The starting design was a 118-residue nanobody modelled against a molybdopterin-binding protein from Sphingobacteriales.

Target sequence: MKKLFTLILFVYAANAFAQEKNQQTSKFAIVGDVEKESVITLDSLKQYKVSEIGDINVTDHTGTFKHKDDKLKGVLLKDVLSHTKFKTTSPKLLSRFYFVCTGVDGYKVVYSWNELYNTMVGDHVYIIMEKNGISIDKMPESIQMTSAADMKTGRRYLHNLDKIVVAQVQ

Starting nanobody: EVQLQESGGGLVQAGGSLRLSCAASGSPLSPYLAGWYRQAPGKQREVVAVITTRGKASYVDSVKGRFTISRDNAKNTVYLQMNSLKPEDTAVYYCNVHKGSSSAFEEWGKGTLVTVSS

A model of the two together, with the target as the first chain:
Amino acid sequence: MKKLFTLILFVYAANAFAQEKNQQTSKFAIVGDVEKESVITLDSLKQYKVSEIGDINVTDHTGTFKHKDDKLKGVLLKDVLSHTKFKTTSPKLLSRFYFVCTGVDGYKVVYSWNELYNTMVGDHVYIIMEKNGISIDKMPESIQMTSAADMKTGRRYLHNLDKIVVAQVQ
Amino acid sequence: EVQLQESGGGLVQAGGSLRLSCAASGSPLSPYLAGWYRQAPGKQREVVAVITTRGKASYVDSVKGRFTISRDNAKNTVYLQMNSLKPEDTAVYYCNVHKGSSSAFEEWGKGTLVTVSS
């Protein structure tokens, strides 16, 4: 009787944990080598400047065309990160920093600080705010990121953004 | 590499129902997130429904309560049950999958036509 109740409770708790990992996101965390960790919600994303992205041809990892996403709008990743203070003793050391953007299933894409803030690529790295007239709070697809200047756009077309880990090389 | 084939499209009167199937081959579908998209004549492709690897579904507002996305990993298939069809649901319907949280491993079917007559 007690062992059966304990087993049922353990199975129930395991199912509850699995249901929390639903693979769709409405917020993400900024963590790691930062002075204060933060959570970015859909509402907080709306406070950033929304830019017209236009249409993106989406390829797979080999560069083979798969589809076109239309009428995209987004906020720049570098603007979202601009309010985060990185753990550094000098601005000169910012060149050692990089950002690991992690999807809810653990898939990772990387941007360096220089790529975002010191090249033209950073002017085309977005968190998607609208796709074909559907705003982010209505999208079934959840929080997405794209690097529109990439040649193989699917490699850094991230779905279900969960967290951004700020790191630096030693 | 996963290959996708849609079926179940056709001509149906308004108020009717259709069930679309997306059969996957070449790889198990279980690690893939899946979705159904549609493209009406003269319009851009739009999302209809998405489903996670664990079966959580999300829908665009225009189909909520009428359409149901589901998956059967044992049959390597994703479904779209379409009820209470309207003429504005007329479109080519495409199945999409992507592995992991990235389009790096994305695949699309060739589409199946759904025509809803008044």
């Amino acid at each position: 009787m007690k062992k059966l109740f304990t087993l049922i409770l353990f199975v129930y708790a395991a199912n509850a944990f699995a249901q929390e990992k639903n693979q769709q996101t409405s917020k993400f965390a900024i963590v790691g080598d930062v002075e204060k960790e933060s959570v970015i919600t859909l509402d907080s994303l709306k406070q950033y400047k929304v830019s017209e992205i236009g249409d993106i041809n989406v390829t797979d990892h080999t560069g083979t065309f798969k589809h076109k996403d239309d009428k995209l709008k987004g906020v720049l990743l570098k603007d979202v990160l601009s309010h985060t203070k990185f753990k550094t003793t000098s601005p000169k050391l910012l060149s050692r920093f990089y950002f690991v953007c992690t999807g809810v299933d653990g898939y990772k894409v990387v941007y360096s600080w220089n790529e975002l803030y010191n090249t033209m690529v950073g002017d085309h790295v977005y968190i998607i705010m609208e796709k074909n007239g559907i705003s982010i709070d209505k999208m079934p697809e959840s929080i997405q990121m794209t690097s529109a200047a990439d040649m193989k756009t699917g490699r850094r077309y991230l779905h279900n953004l969960d967290k951004i880990v700020v790191a630096q090389v030693q | 590499e996963v290959q996708l084939q849609e079926s179940g499209g056709g001509l149906v009167q308004a108020g009717g129902s259709l069930r679309l199937s997306c059969a996957a081959s070449g790889s198990p579908l279980s690690p893939y997130l899946a979705g159904w998209y549609r493209q009406a004549p003269g319009k851009q492709r739009e999302v209809v429904a998405v489903i996670t690897t664990r079966g959580k579904a999300s829908y665009v507002d225009s189909v909520k309560g009428r359409f149901t996305i589901s998956r059967d990993n044992a049959k390597n298939t994703v479904y779209l049950q379409m009820n209470s069809l309207k003429p504005e649901d007329t479109a080519v319907y495409y199945c999409n999958v992507h592995k992991g949280s990235s389009s790096a491993f994305e695949e699309w079917g060739k589409g199946t036509l759904v025509t809803v007559s008044s």

Numbering is sequential along each chain. The binder's CDR3 paired its backbone with target H61, G154, Y157 and H159, while CDR2 lay against target Q23, Q24 and P140. Framework residues added contacts with target K66, H67 and E141. All structures and effects on binding described here were computed, not measured.

## Variant 1: Y59H, G100P

Modelling of Y59H with G100P indicated impaired binding. Binder H59 stayed peripheral, while P100 packed against target D105 and formed a backbone hydrogen bond with N160. The pose shifted, so proline's rigidity may have mattered, but neither mutation was isolated. The starting design remained the running best.

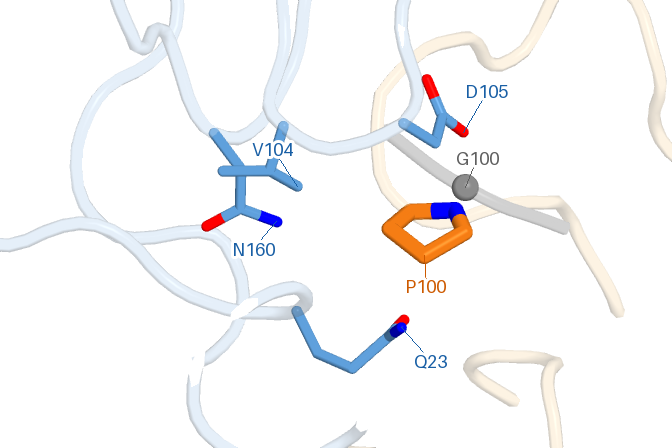
G100P near target D105 and N160, with the old binder overlaid on the new pose (old side chain gray, new orange, target residues blue). Dashes in these pictures mark polar contacts in a single prediction; the text goes by what most predictions agree on, which may be fewer bonds.

## Variant 2: H98Q, E106D

H98Q with E106D was predicted to make the binder more potent. The pose shifted, and binder residue 98 exchanged packing on target H159 for a hydrogen bond to E141, which a flexible amide can donate. The shorter D106 gave up target K66 and H67. Both mutations were carried forward.

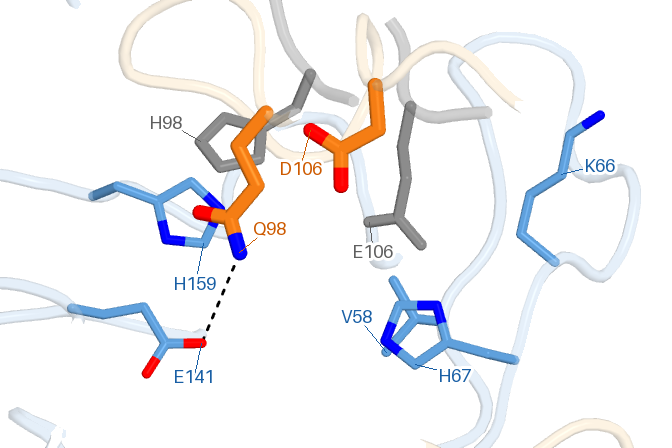
H98Q and E106D with target K66, H67, E141 and H159.

## Variant 3: Y59F

The predicted affinity with Y59F roughly equalled that of the running best. Either ring only grazed target I134, so the hydroxyl apparently contributed little. Tyrosine was retained.

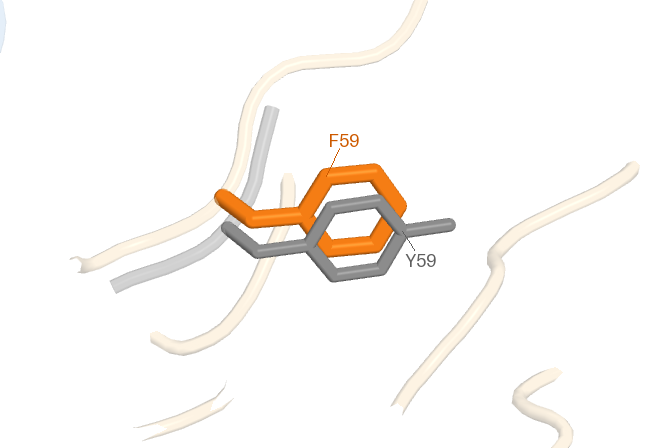
Y59F, with no target residue close enough to draw.

## Variant 4: T53S, A104D

Against the running best, T53S with A104D gave better computed binding. Binder S53 merely brushed target Q19. D104 lost alanine's backbone pairing with target G154, but packed on D60 and H61 and hydrogen-bonded to the backbone and side chain of H61. A carboxylate suits a histidine partner, making A104D the likelier contributor. Both were kept.

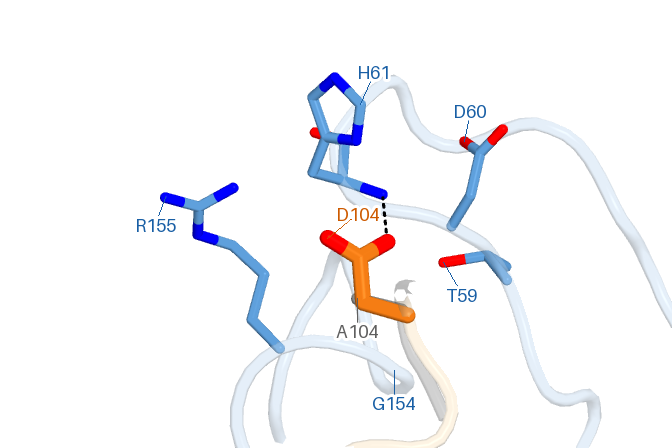
A104D with target D60, H61 and G154.

## Variant 5: P31S, L33V, T52I

The binder carrying P31S, L33V and T52I showed essentially no change in predicted affinity. Its S31 backbone hydrogen-bonded to target N22 and I52 added packing on Q24, but the smaller V33 withdrew from E141. Gains and losses may have cancelled, and none was kept.

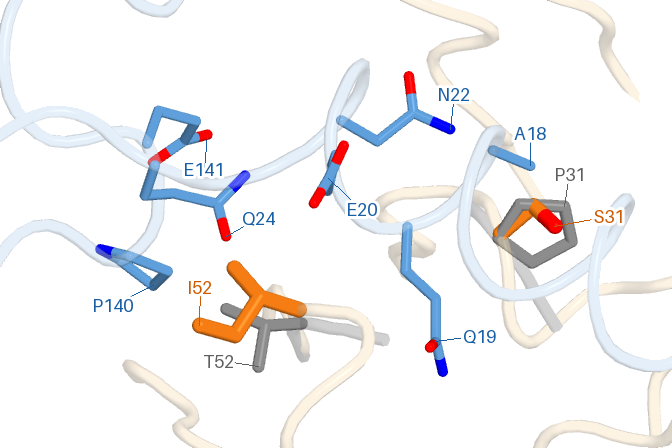
P31S and T52I with target N22, Q24 and P140.

## Variant 6: L33S, Y59M, D106R

Given L33S, Y59M and D106R, the variant was expected to match the running best. Target E141 gained a hydrogen bond from binder S33 and a salt bridge from R106, while M59 made no steady contact. Despite this complementary chemistry, binder contacts with target H67 and G154 lapsed, and the set was dropped.

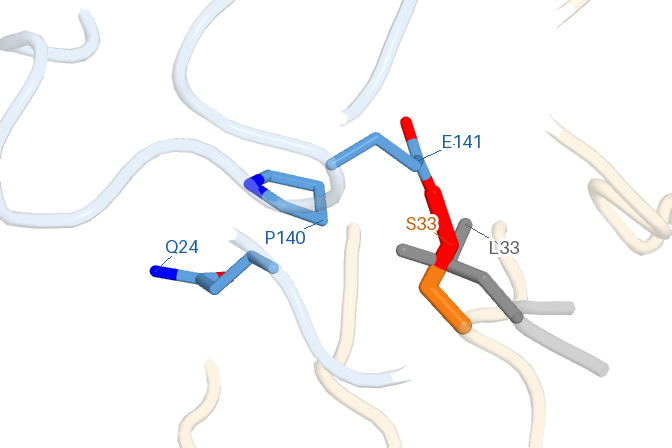
L33S with target Q24, P140 and E141.

## Variant 7: Q98H, D104A

The model indicated impaired binding for the reversions Q98H and D104A. Binder H98 only skimmed the target, and A104 regained target G154 but lost the hydrogen bonds to H61. This supported keeping glutamine and aspartate without separating their contributions.

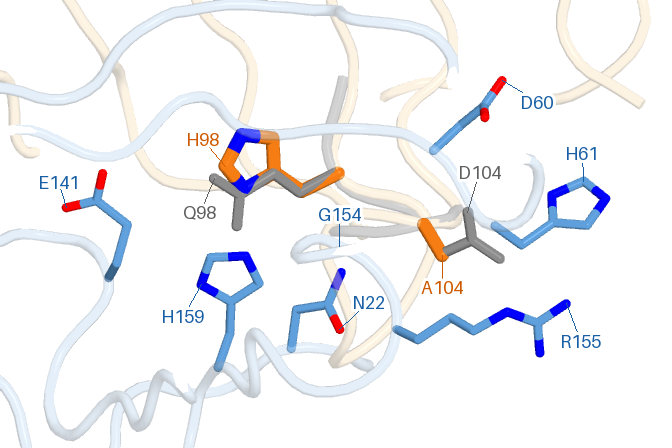
D104A and Q98H with target D60, H61, G154 and H159.

## Variant 8: S53T, Q98H, S101N

S53T, Q98H and S101N were predicted to leave the binder less potent. Binder T53 had no steady partner, and N101 kept its backbone pairing with target H159. H98 packed on target E141 in place of H159. A second setback involving H98 suggested that glutamine suited this position better, and the set was discarded.

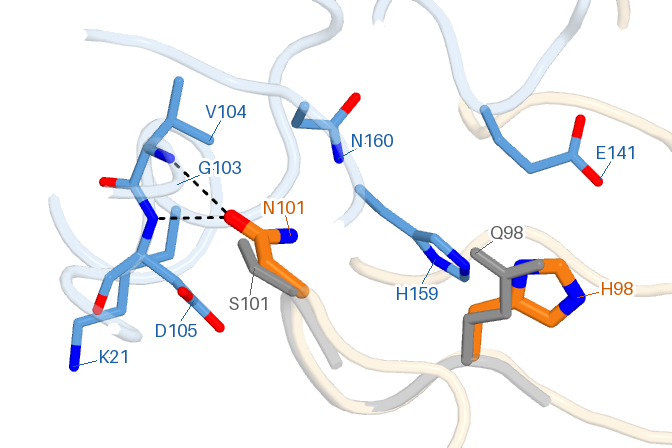
S101N and Q98H with target D105, E141 and H159.

## Variant 9: S53I, S102Y

The computed affinity with S53I and S102Y trailed that of the running best. Binder I53 packed on target N22 and Y102 reached R155, but serine's hydrogen bond to the G154 backbone disappeared. Neighbouring binder S103 lost its bonds to target Y157 and H159, suggesting that the large ring disturbed the loop. Neither was kept.

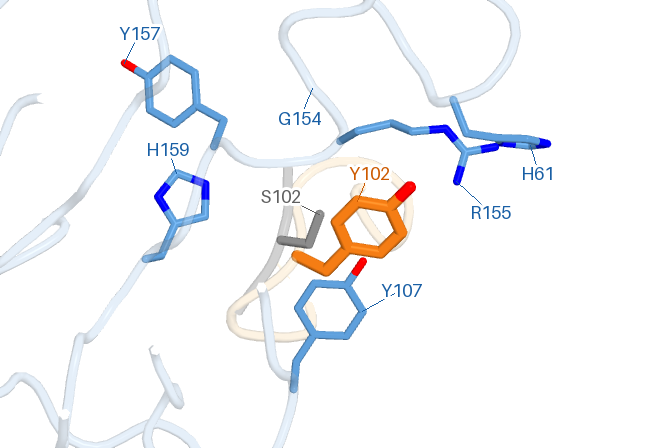
S102Y with target Y107, G154, R155 and Y157.

## Variant 10: S103A

S103A was about equivalent to the running best in modelled binding. Alanine lost the hydrogen bond to target H159 but preserved packing and backbone pairing with Y157, so the hydroxyl seemed dispensable. The running best stood.

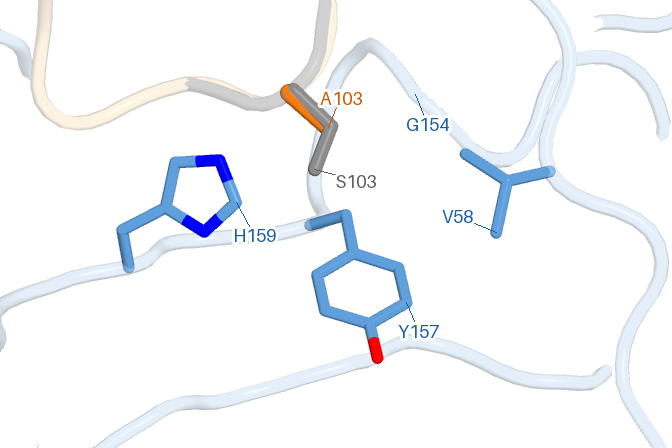
S103A with target Y157 and H159.

## Variant 11: T52V, R54T, S102H

With T52V, R54T and S102H, the binder showed no clear change in predicted affinity. Its V52 packed on target Q24 and P140, while T54 made no steady contact. Unlike tyrosine, H102 preserved the hydrogen bond to the target G154 backbone and also bonded to R155, perhaps explaining why this ring was tolerated. None was adopted.

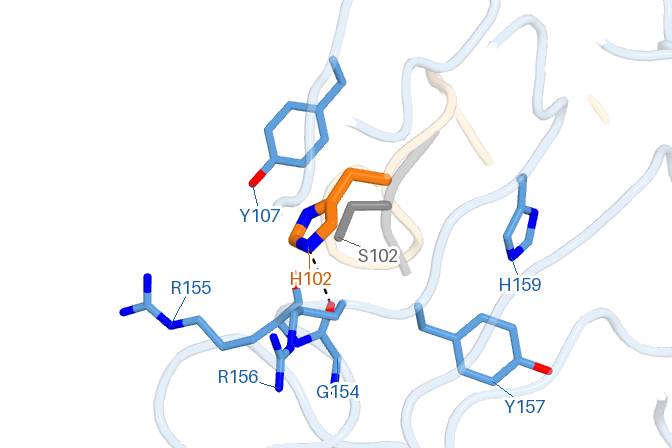
S102H with target Y107, G154 and R155.

## Variant 12: T52S

Given T52S alone, the variant was expected to surpass the running best. Serine still packed on target P140, and binder K56 now packed on target K138 and hydrogen-bonded to the D137 backbone. Removing a methyl group may have let CDR2 settle more favorably. T52S was carried forward.

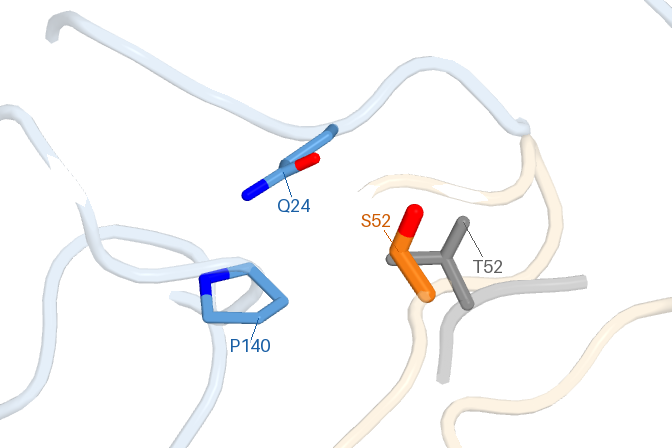
T52S with target Q24 and P140.

## Variant 13: S58L, G100S

Modelling of S58L with G100S indicated severely impaired binding. Binder L58 added target M139 to its packing on I134 and P140, but S52 lost P140 and K56 lost D137 and K138. Leucine may have wedged CDR2 away. S100 made little contact, though losing glycine's flexibility could also have mattered. Both were rejected.

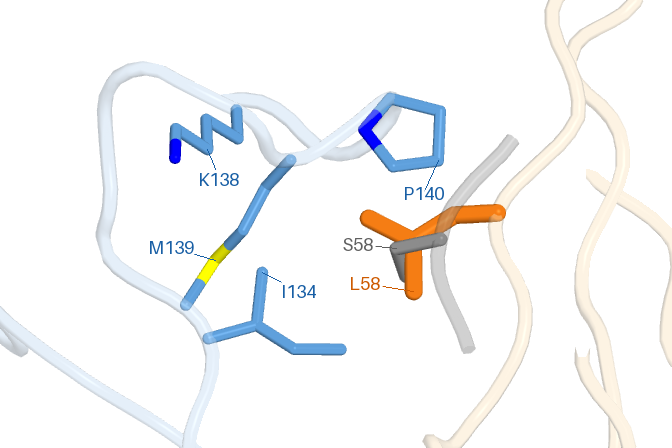
S58L with target I134, M139 and P140.

## Variant 14: S52L, F105V

S52L with F105V was predicted to make the binder far less potent. The model could not place this variant reliably, so its contacts were unknown. Crowding at target P140 or loss of the ring packed on target Y107 were possible causes, although isoleucine had been tolerated at binder position 52. The pair was dropped.

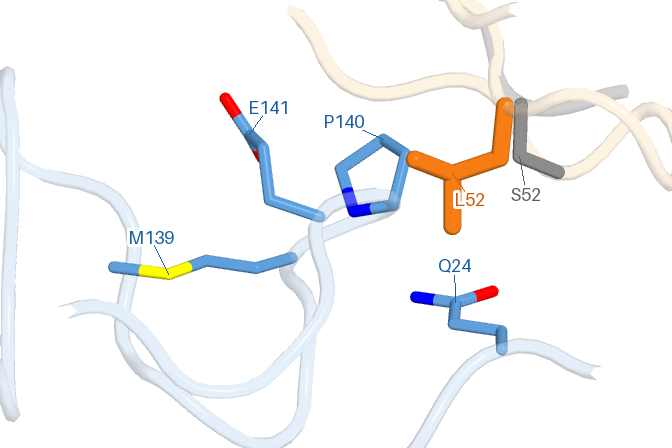
S52L, overlaid on the earlier design's pose, with target Q24 and P140.

## Variant 15: A57T, S101Q, S103A

The predicted affinity with A57T, S101Q and S103A exceeded that of the running best. Binder T57 remained marginal. The longer Q101 traded a side-chain hydrogen bond to target D105 for packing on Y107, keeping its backbone bonds. A103 paired with target Y157, and binder D104 with G154. S103A had been neutral alone on an earlier design, so credit could not be assigned. All three were kept.

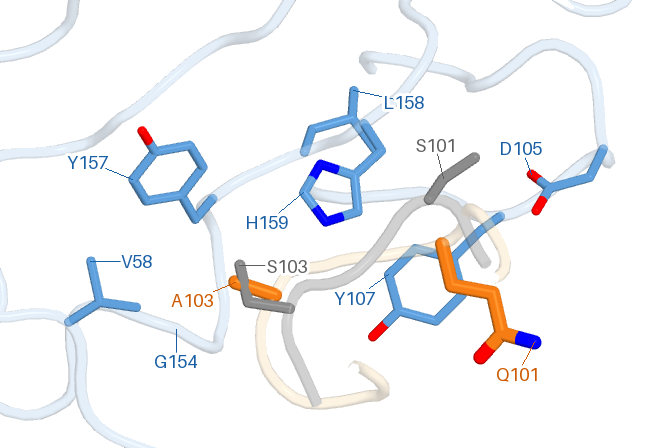
S101Q and S103A with target D105, Y107, Y157 and H159.

## Variant 16: S58G, A103V

Against the running best, S58G with A103V gave worse computed binding. Glycine surrendered most of the packing on target I134 and P140. Valine kept the Y157 pairing and added contact with target V58 and H159, which either crowded the site or failed to compensate. Neither was retained.

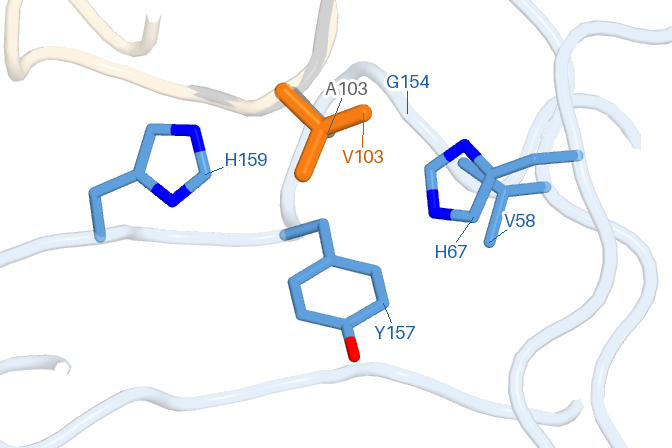
A103V with target V58, Y157 and H159.

## Variant 17: L33R, K56M

The binder carrying L33R and K56M showed a large loss of predicted affinity. Its R33 hydrogen-bonded to target N160 but left P140 and formed no salt bridge with E141. M56 preserved lysine's packing but, lacking an amino group, lost the hydrogen bonds to the target D137 and M139 backbone. Either change could have been responsible, and both were rejected.

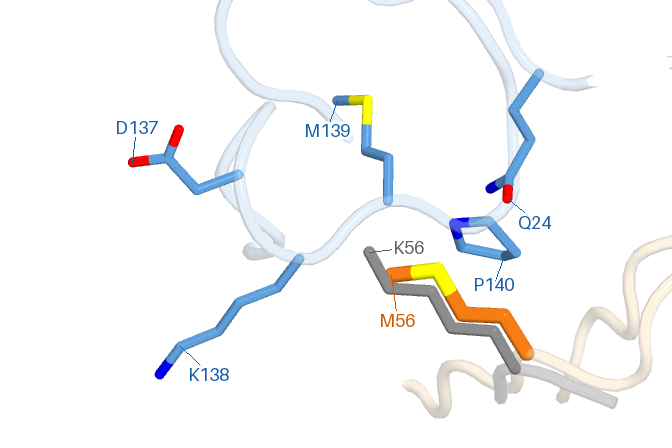
K56M with target D137, K138, M139 and P140.

## The resulting design

Variant 15 was best overall, carrying T52S, T53S, A57T, H98Q, S101Q, S103A, A104D and E106D. It was predicted to bind far better than the starting design, with a confidently modelled interface.

Final nanobody: EVQLQESGGGLVQAGGSLRLSCAASGSPLSPYLAGWYRQAPGKQREVVAVISSRGKTSYVDSVKGRFTISRDNAKNTVYLQMNSLKPEDTAVYYCNVQKGQSADFDEWGKGTLVTVSS

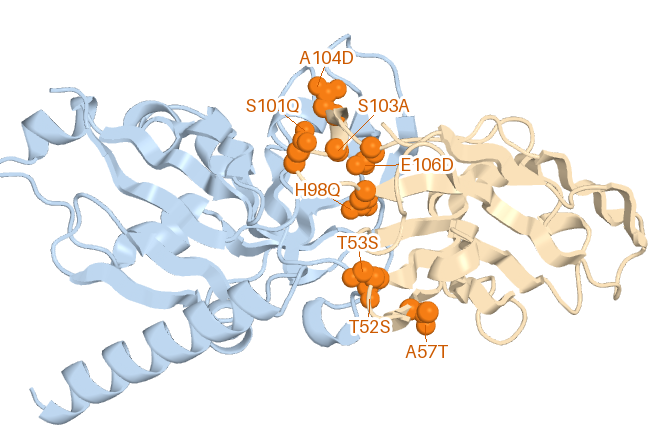
The final complex, with the target pale blue, the binder pale orange and side chains differing from the start as orange spheres.

The predictions favored a CDR3 whose backbone paired with target G154, Y157 and H159. That loop did best with glutamine at 98, a hydrogen-bond donor for target G154 at 102, a small residue at 103 and aspartate at 104 facing target H61. Binder Q101 and F105 packed on target Y107.

Around target P140, the predictions favored small serines at binder positions 52 and 58, leucine at 33, and lysine at 56 bonding to the target backbone. Framework residues 37, 44 to 46 and 108 completed the interface along target F65 to K68.

Changes to avoid, although seen only in combinations, were replacing binder G100, F105 or K56, leucine at 52, leucine or glycine at 58, arginine at 33, tyrosine at 102 and valine at 103. Added contacts often brought no predicted benefit when existing ones were lost.